# Edits to a minibinder against a HepT-like protein

The target is a HepT-like domain-containing protein from Bacillota.

Target sequence: MREAAALRRLASEIATALGEVETITQEGEELAASLPAMETPKRPTLRALGSVLHDFYTAVEDVFELIAADLDGGVPTTSDWHRRLLRSMEEPVKEVRPRVISPELGVQLRDYLGFRHVFRNVYGHRLEWTRMMPLVEGLPALSIRFRAEAEEFCRHLEALADRLEGETP

Starting binder sequence: KNLDEEAAEVWQDFDQSLANIVEKHGEEPDVLEMIEKLVEKYIKILEKLLEEYKDTADEEDLLTVKERIDDLEKFLEAVRIEMAANQ

The two are predicted to dock like this:
Amino acid sequence: MREAAALRRLASEIATALGEVETITQEGEELAASLPAMETPKRPTLRALGSVLHDFYTAVEDVFELIAADLDGGVPTTSDWHRRLLRSMEEPVKEVRPRVISPELGVQLRDYLGFRHVFRNVYGHRLEWTRMMPLVEGLPALSIRFRAEAEEFCRHLEALADRLEGETP
Amino acid sequence: KNLDEEAAEVWQDFDQSLANIVEKHGEEPDVLEMIEKLVEKYIKILEKLLEEYKDTADEEDLLTVKERIDDLEKFLEAVRIEMAANQ
């Protein structure tokens, strides 16, 4: 079955991409664990944490792009396609797929996307840490939740592939 | 023009203005006040766009602009926290 095989391939590609999300999260956890309590990080560490947050959202977005390309007919083409892509993952596509993530997870991910959009111009400024700190602190729990919801979506893809193979004589 | 195009232009103006403030004034003692005023200005500009387009733009474009405003409000909160911590 070409369609069933395509769904299984997508699930496999998502699983591979989730490995990158986990790797980036582990880098952030290691950097955050080295921080003295109640102190702003030194500039090299601040830059490394900023890169982790940027790379984290980019890795999450890569998962969404895989899904949009394979199932939704492509990535949005509007000027702020990043936000439309994220929102589209909170919603089912009728007769095609369930939602990929819960709306609550979408709210949390939007903080990370918004940081990427706004704070690049304040790179290295003390203002950067005040905005980053809650994102860095929340990253491990958010990453676990994102992976769990993406894995549930993958289980849906596999179940759909099974049904398609079972329905074909 | 439509809302998506106008909001993108507004954001580009904000982004350039913020970059200019940080580059030219980043070491000055009143830089946070400059950033605060810039962010407040652009929140108001985006809110006016929402009102102008509320009955004509599609829902996705309206929601995207609302999210931009939310991002600026979170940034503004961070600015105000830093201003309070410094005095």

All structures and binding effects here are predictions from computer models, not measurements.

## Design 1: phenylalanine in place of Asp15, tyrosine in place of Ala19, tryptophan in place of Leu63

With these three aromatic edits, predicted binding falls far below that of the starting binder, which remains the running best. Originally, binder Asp15 forms a salt bridge with target Arg120 and hydrogen bonds with Asn121, while binder Ala19 and Leu63 rest against target Asn121 and Arg87, respectively. The variant has no reliable pose. Lost charge pairing or added bulk could be responsible.

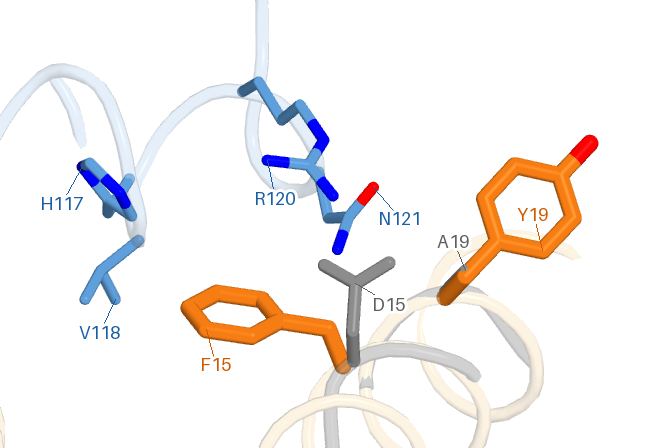
Phenylalanine in place of Asp15 and tyrosine in place of Ala19, laid onto the earlier pose near target Arg120 and Asn121, with old side chains gray, new ones orange and target residues blue. These views use one predicted model apiece and draw its polar contacts as dashes; the text counts only contacts that most of the models share.

## Design 2: leucine in place of both Ala78 and Glu82

The double-leucine form is predicted to grip the target far less tightly and is dropped. Binder Ala78 only grazes the target, but Glu82 makes a salt bridge with target Arg126 and a hydrogen bond with Thr130. Leucine can supply neither, which may explain why the model cannot place this variant confidently, although the edits are not separated.

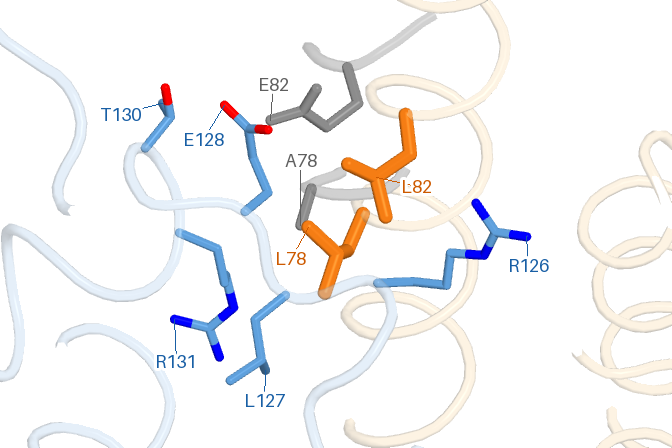
Leucine in place of Glu82 and Ala78, near target Arg126, Leu127, Thr130 and Arg131.

## Design 3: phenylalanine in place of Val22

When this edit is introduced, the modelled complex is tighter, and the design becomes the running best. In the binder's first helix, Val22 scarcely reaches target Asn121 and Val122. The larger ring lies against target Val122 and His125, and this added packing appears to outweigh a lost contact between binder Leu18 and target Asn121.

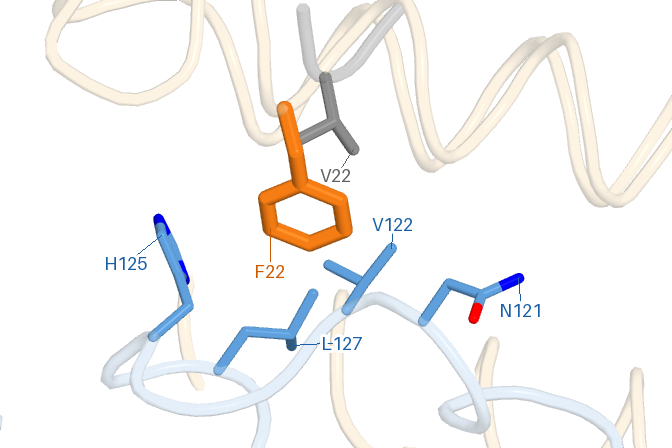
Phenylalanine in place of Val22, near target Asn121, Val122 and His125.

## Design 4: glutamate in place of Asp4, lysine in place of Ala7, tyrosine in place of Asp15

For these first-helix edits, the predicted verdict is strongly unfavorable, and design 3 stands. In that design, binder Asp4 hydrogen bonds with target Ser79, binder Ala7 has no steady partner, and binder Asp15 only brushes target Asn121. The variant yields no dependable pose, and this design alone cannot identify the cause.

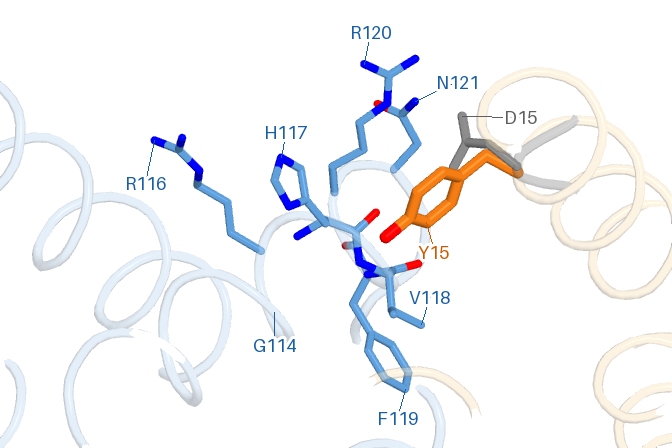
Tyrosine in place of Asp15, laid onto the earlier pose near target His117, Arg120 and Asn121.

## Design 5: lysine in place of Ala7

This edit amounts to a downgrade in predicted binding and is set aside. Unlike alanine, the lysine reaches target Asp80 and forms a salt bridge. However, binder Arg68 stops packing against Asp80, and binder Glu60 and Thr64 lose hydrogen bonds to target Arg87. The new charge pair may come at the expense of the third helix's fit.

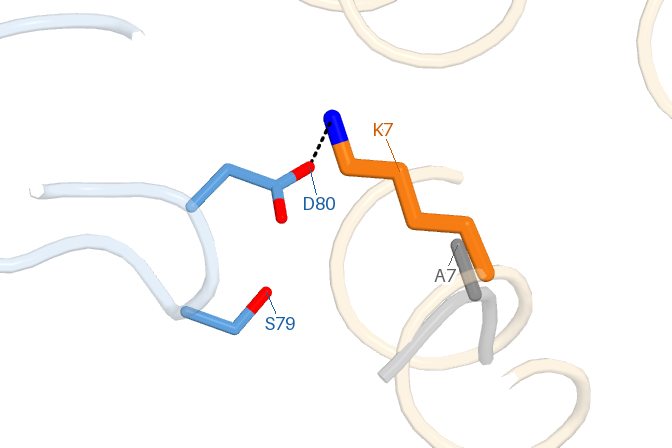
Lysine in place of Ala7, near target Ser79 and Asp80.

## Design 6: tyrosine in place of Asp15

Here the tyrosine is examined alone: predicted binding worsens sharply, and design 3 stays. No trustworthy pose emerges, so this edit could suffice to account for design 4. The faint contact between binder Asp15 and target Asn121 does not explain so large a loss, though a bulky ring may fit poorly here.

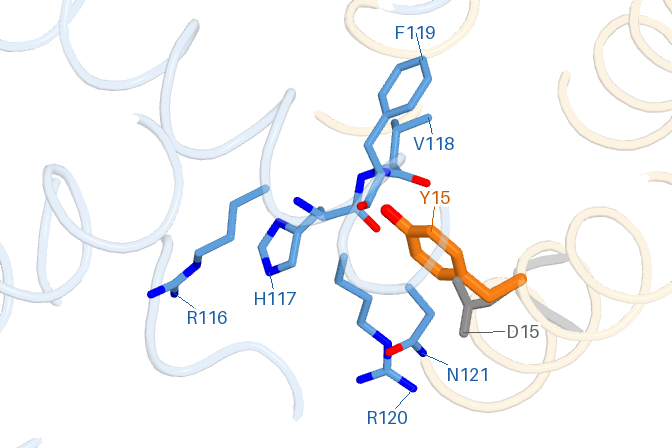
Tyrosine in place of Asp15, laid onto the earlier pose near target His117, Val118, Arg120 and Asn121.

## Design 7: lysine in place of Ala7, tyrosine in place of Arg68

This form is predicted to hold the target more tightly and becomes the running best. Binder Arg68, in the third helix, pairs with target Asp80 but sits close to the like-charged Arg83. Tyrosine hydrogen bonds with Asp80 and packs against it, Arg83 and His117. Binder Lys7 now hydrogen bonds with target Ser79, and binder Trp11 and Asp58 gain polar contacts with target His117 and Arg84, respectively.

Only the tyrosine distinguishes this design from design 5, so it makes the difference when Lys7 is present, plausibly by trading repulsion for packing.

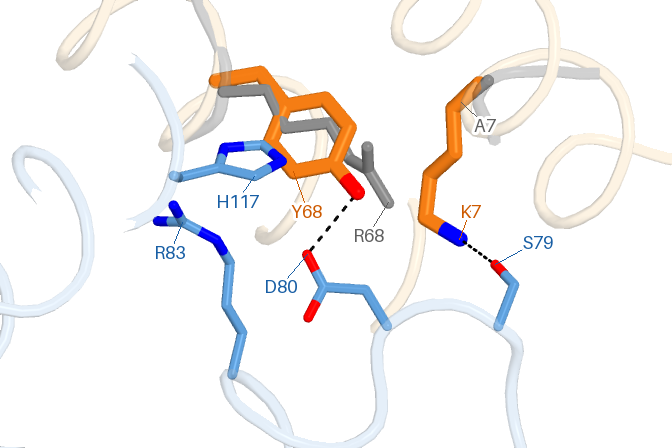
Tyrosine in place of Arg68 and lysine in place of Ala7, near target Ser79, Asp80, Arg83 and His117.

## Design 8: glutamate in place of Asp4, leucine in place of Val31, serine in place of Ala78

With these edits, the computed complex is tighter, and all three pass into the running best. Binder Glu4 keeps hydrogen bonds to target Ser79 and reaches Thr78, though it nears the like-charged Asp80. Binder Leu31 grazes target His125, where valine had no steady contact. Binder Ser78 retains alanine's contact with target Thr130 and adds Arg131.

Meanwhile, binder Lys7 trades target Ser79 for a salt bridge with Asp80, close to the positive Arg84. Binder Tyr68 loses its hydrogen bond, and binder Asp58 its salt bridge. No single edit can be credited for the net gain.

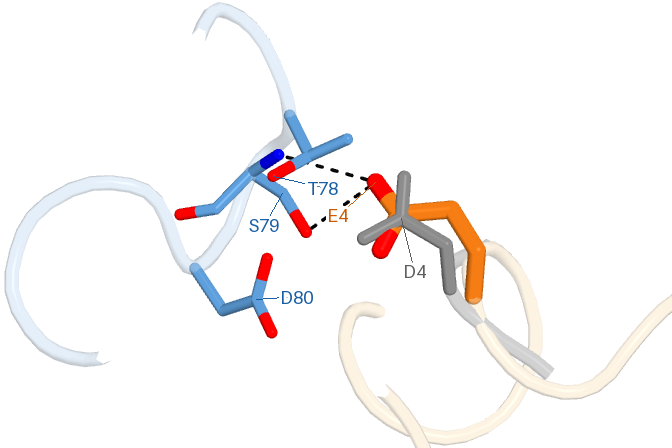
Glutamate in place of Asp4, near target Thr78, Ser79 and Asp80.

## Design 9: threonine in place of Asn2, tyrosine in place of Asp15

The computed verdict on this pair is unfavorable, and neither edit is kept. Binder position 2 has no steady target contact with either residue. In the running best, binder Asp15 again has its salt bridge to target Arg120 and a hydrogen bond to Asn121, whereas tyrosine merely leans on Arg120. Binder Leu18 and Leu32 also lose contact with target Val122 and Leu127, respectively.

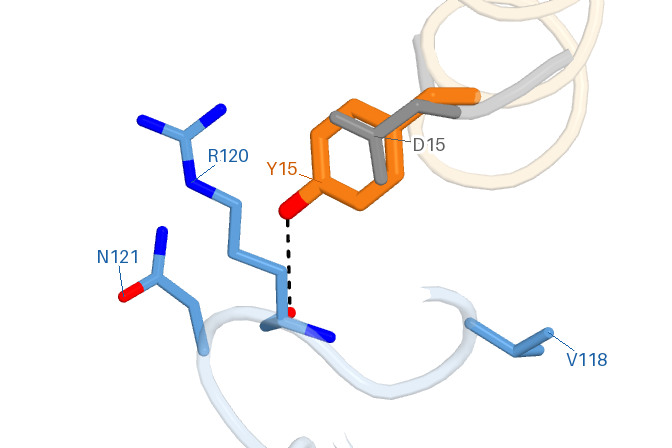
Tyrosine in place of Asp15, near target Val118, Arg120 and Asn121.

## Design 10: glutamate in place of Asp13, tyrosine in place of Asp15

This pair counts as a predicted downgrade and is discarded. Neither acid at binder position 13 steadily engages the target. Binder Tyr15 packs against target Arg120 and Asn121 and hydrogen bonds with the latter's backbone, apparently a poor exchange for aspartate's salt bridge.

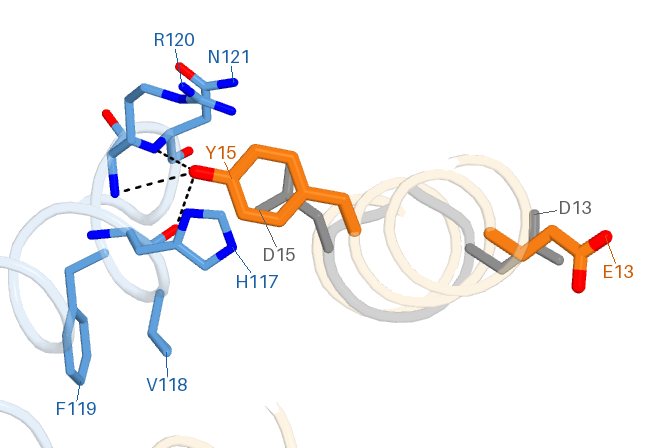
Tyrosine in place of Asp15 and glutamate in place of Asp13, with target His117, Arg120 and Asn121.

## Design 11: tyrosine in place of Asp15, lysine in place of Glu23

Under these edits, modelled binding worsens, and design 8 remains the running best. Binder position 23 has no stable partner before or after. Binder Tyr15 gives up target Arg120 and Asn121 to lie against His117 and Val118, hydrogen bonding with the His117 backbone. Its differing contacts across designs suggest that the ring has no well-fitting site.

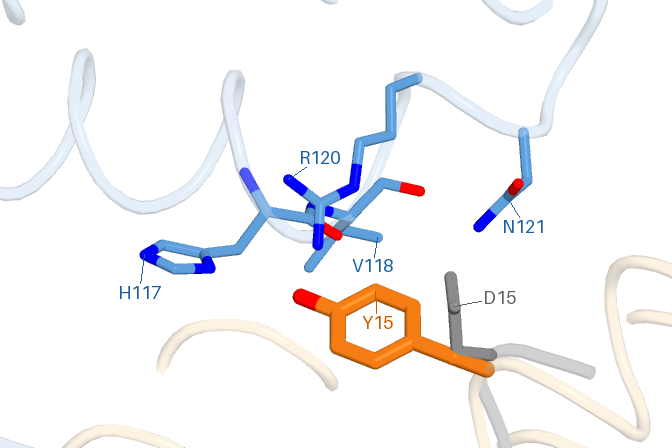
Tyrosine in place of Asp15, near target His117, Val118, Arg120 and Asn121.

## Design 12: lysine in place of Glu67

The lysine form is expected to grip the target far less tightly and is not retained. In the third helix, binder Glu67 forms salt bridges with target Arg83, Arg87 and Arg110. Reversing its charge probably turns attraction into repulsion, and the model finds no convincing pose.

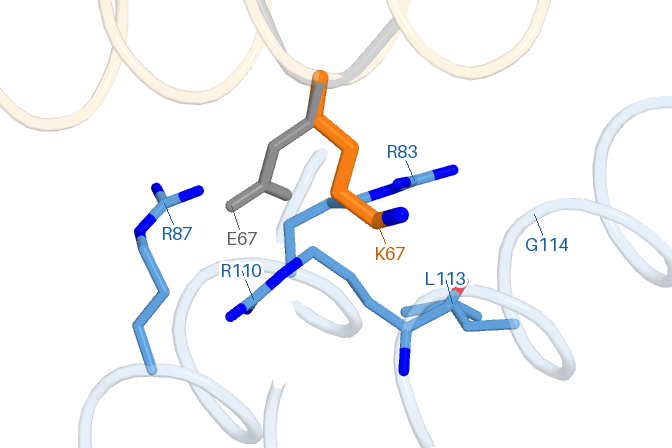
Lysine in place of Glu67, laid onto the earlier pose near target Arg83, Arg87 and Arg110.

## Design 13: glutamate in place of both Phe22 and Thr64, aspartate in place of Glu67

When these acids are introduced, the predicted complex is much weaker, and they are dropped. With no reliable pose, several causes remain possible. The binder loses the Phe22 ring that covers target Val122 and His125. Binder Thr64, which hydrogen bonds with target Asp80 and Arg87, gives way to a charge that Asp80 may repel. Binder Asp67 stays negative but may be too short for the arginine cluster.

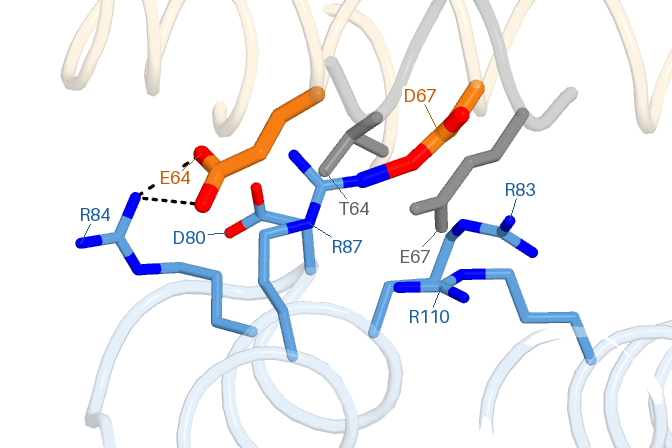
Aspartate in place of Glu67 and glutamate in place of Thr64, near target Asp80, Arg83, Arg87 and Arg110.

## Design 14: methionine in place of Lys1

For this edit, the predicted verdict is roughly neutral, and the running best is unchanged. Neither residue at the binder's N-terminus steadily touches the target. Binder Leu18 loses contact with target Val122, apparently at little cost.

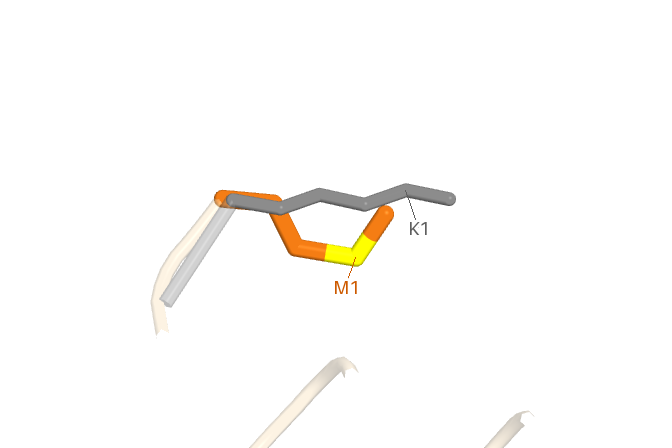
Methionine in place of Lys1, with no target residue close enough to be drawn.

## Design 15: glutamine in place of Leu18, isoleucine in place of Thr64, lysine in place of Glu67

This combination is a large downgrade in computed binding and is set aside. Glutamine makes the binder's contact with target Val122 polar, and isoleucine cannot reproduce threonine's side-chain hydrogen bonding near target Asp80 and Arg87. The pose is uncertain, as with binder Lys67 alone, so the other two edits cannot be judged.

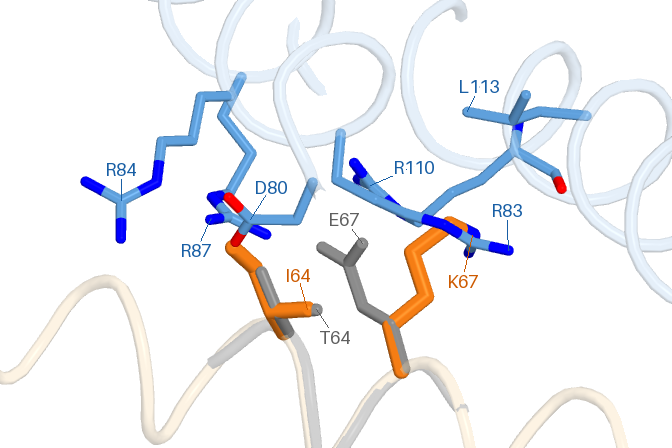
Lysine in place of Glu67 and isoleucine in place of Thr64, laid onto the earlier pose near target Asp80, Arg83, Arg87 and Arg110.

## Design 16: serine in place of Glu67

With serine here, predicted binding worsens greatly, and the edit is not kept. This small, neutral residue cannot replace the salt bridges to target Arg83, Arg87 and Arg110, and no confident placement results. Since serine adds no positive charge, losing the glutamate appears to be enough to undermine the interface.

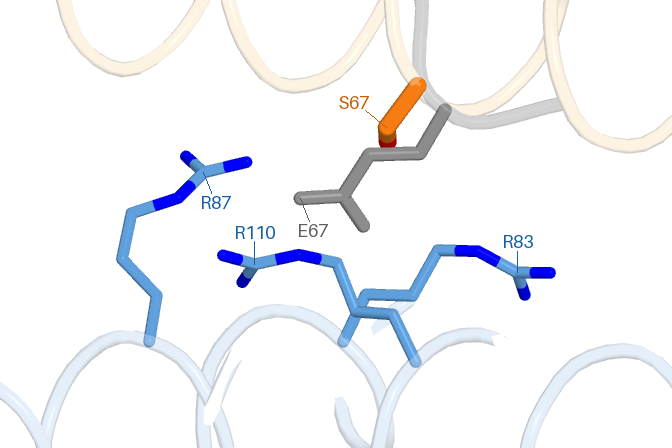
Serine in place of Glu67, near target Arg83, Arg87 and Arg110.

## The final design and what the target wants

Design 8 is the overall best, with a confidently modelled interface and far better predicted binding than the starting binder. Its new residues are Glu4, Lys7, Phe22, Leu31, Tyr68 and Ser78.

Final binder sequence: KNLEEEKAEVWQDFDQSLANIFEKHGEEPDLLEMIEKLVEKYIKILEKLLEEYKDTADEEDLLTVKEYIDDLEKFLESVRIEMAANQ

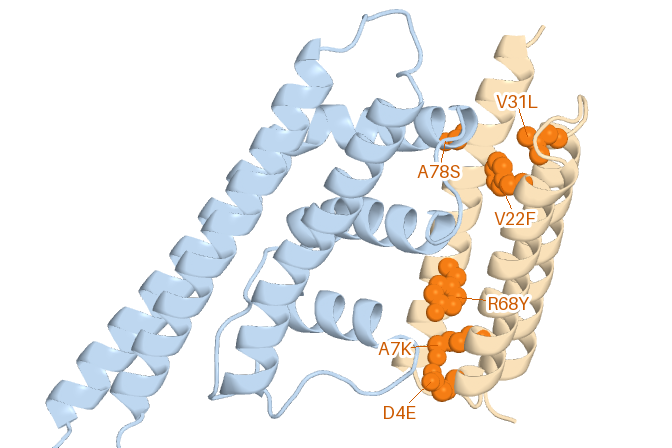
The final complex, with the target pale blue, the binder pale orange and side chains that differ from the start as orange spheres.

The predictions favor acidic binder residues facing the target's arginines. The clearest case is Glu67, against target Arg83, Arg87 and Arg110. Binder Asp15 is preferred to tyrosine near target Arg120, and binder Glu82 appears useful against target Arg126, though it is never edited alone. Binder Glu60, Asp61 and Asp71 also form salt bridges but are untested.

The models also favor aromatic rings at particular sites: binder Phe22 against target Val122 and His125, and binder Tyr68, tested alongside Lys7, against target Arg83 and His117. Binder Trp11 and Phe75, both unedited, add packing around target Val118, while binder Glu4 and Lys7 engage the target's Thr78–Asp80 loop.

The predictions argue against removing or reversing the charge at binder position 67, placing tyrosine at 15, and adding Lys7 while Arg68 remains.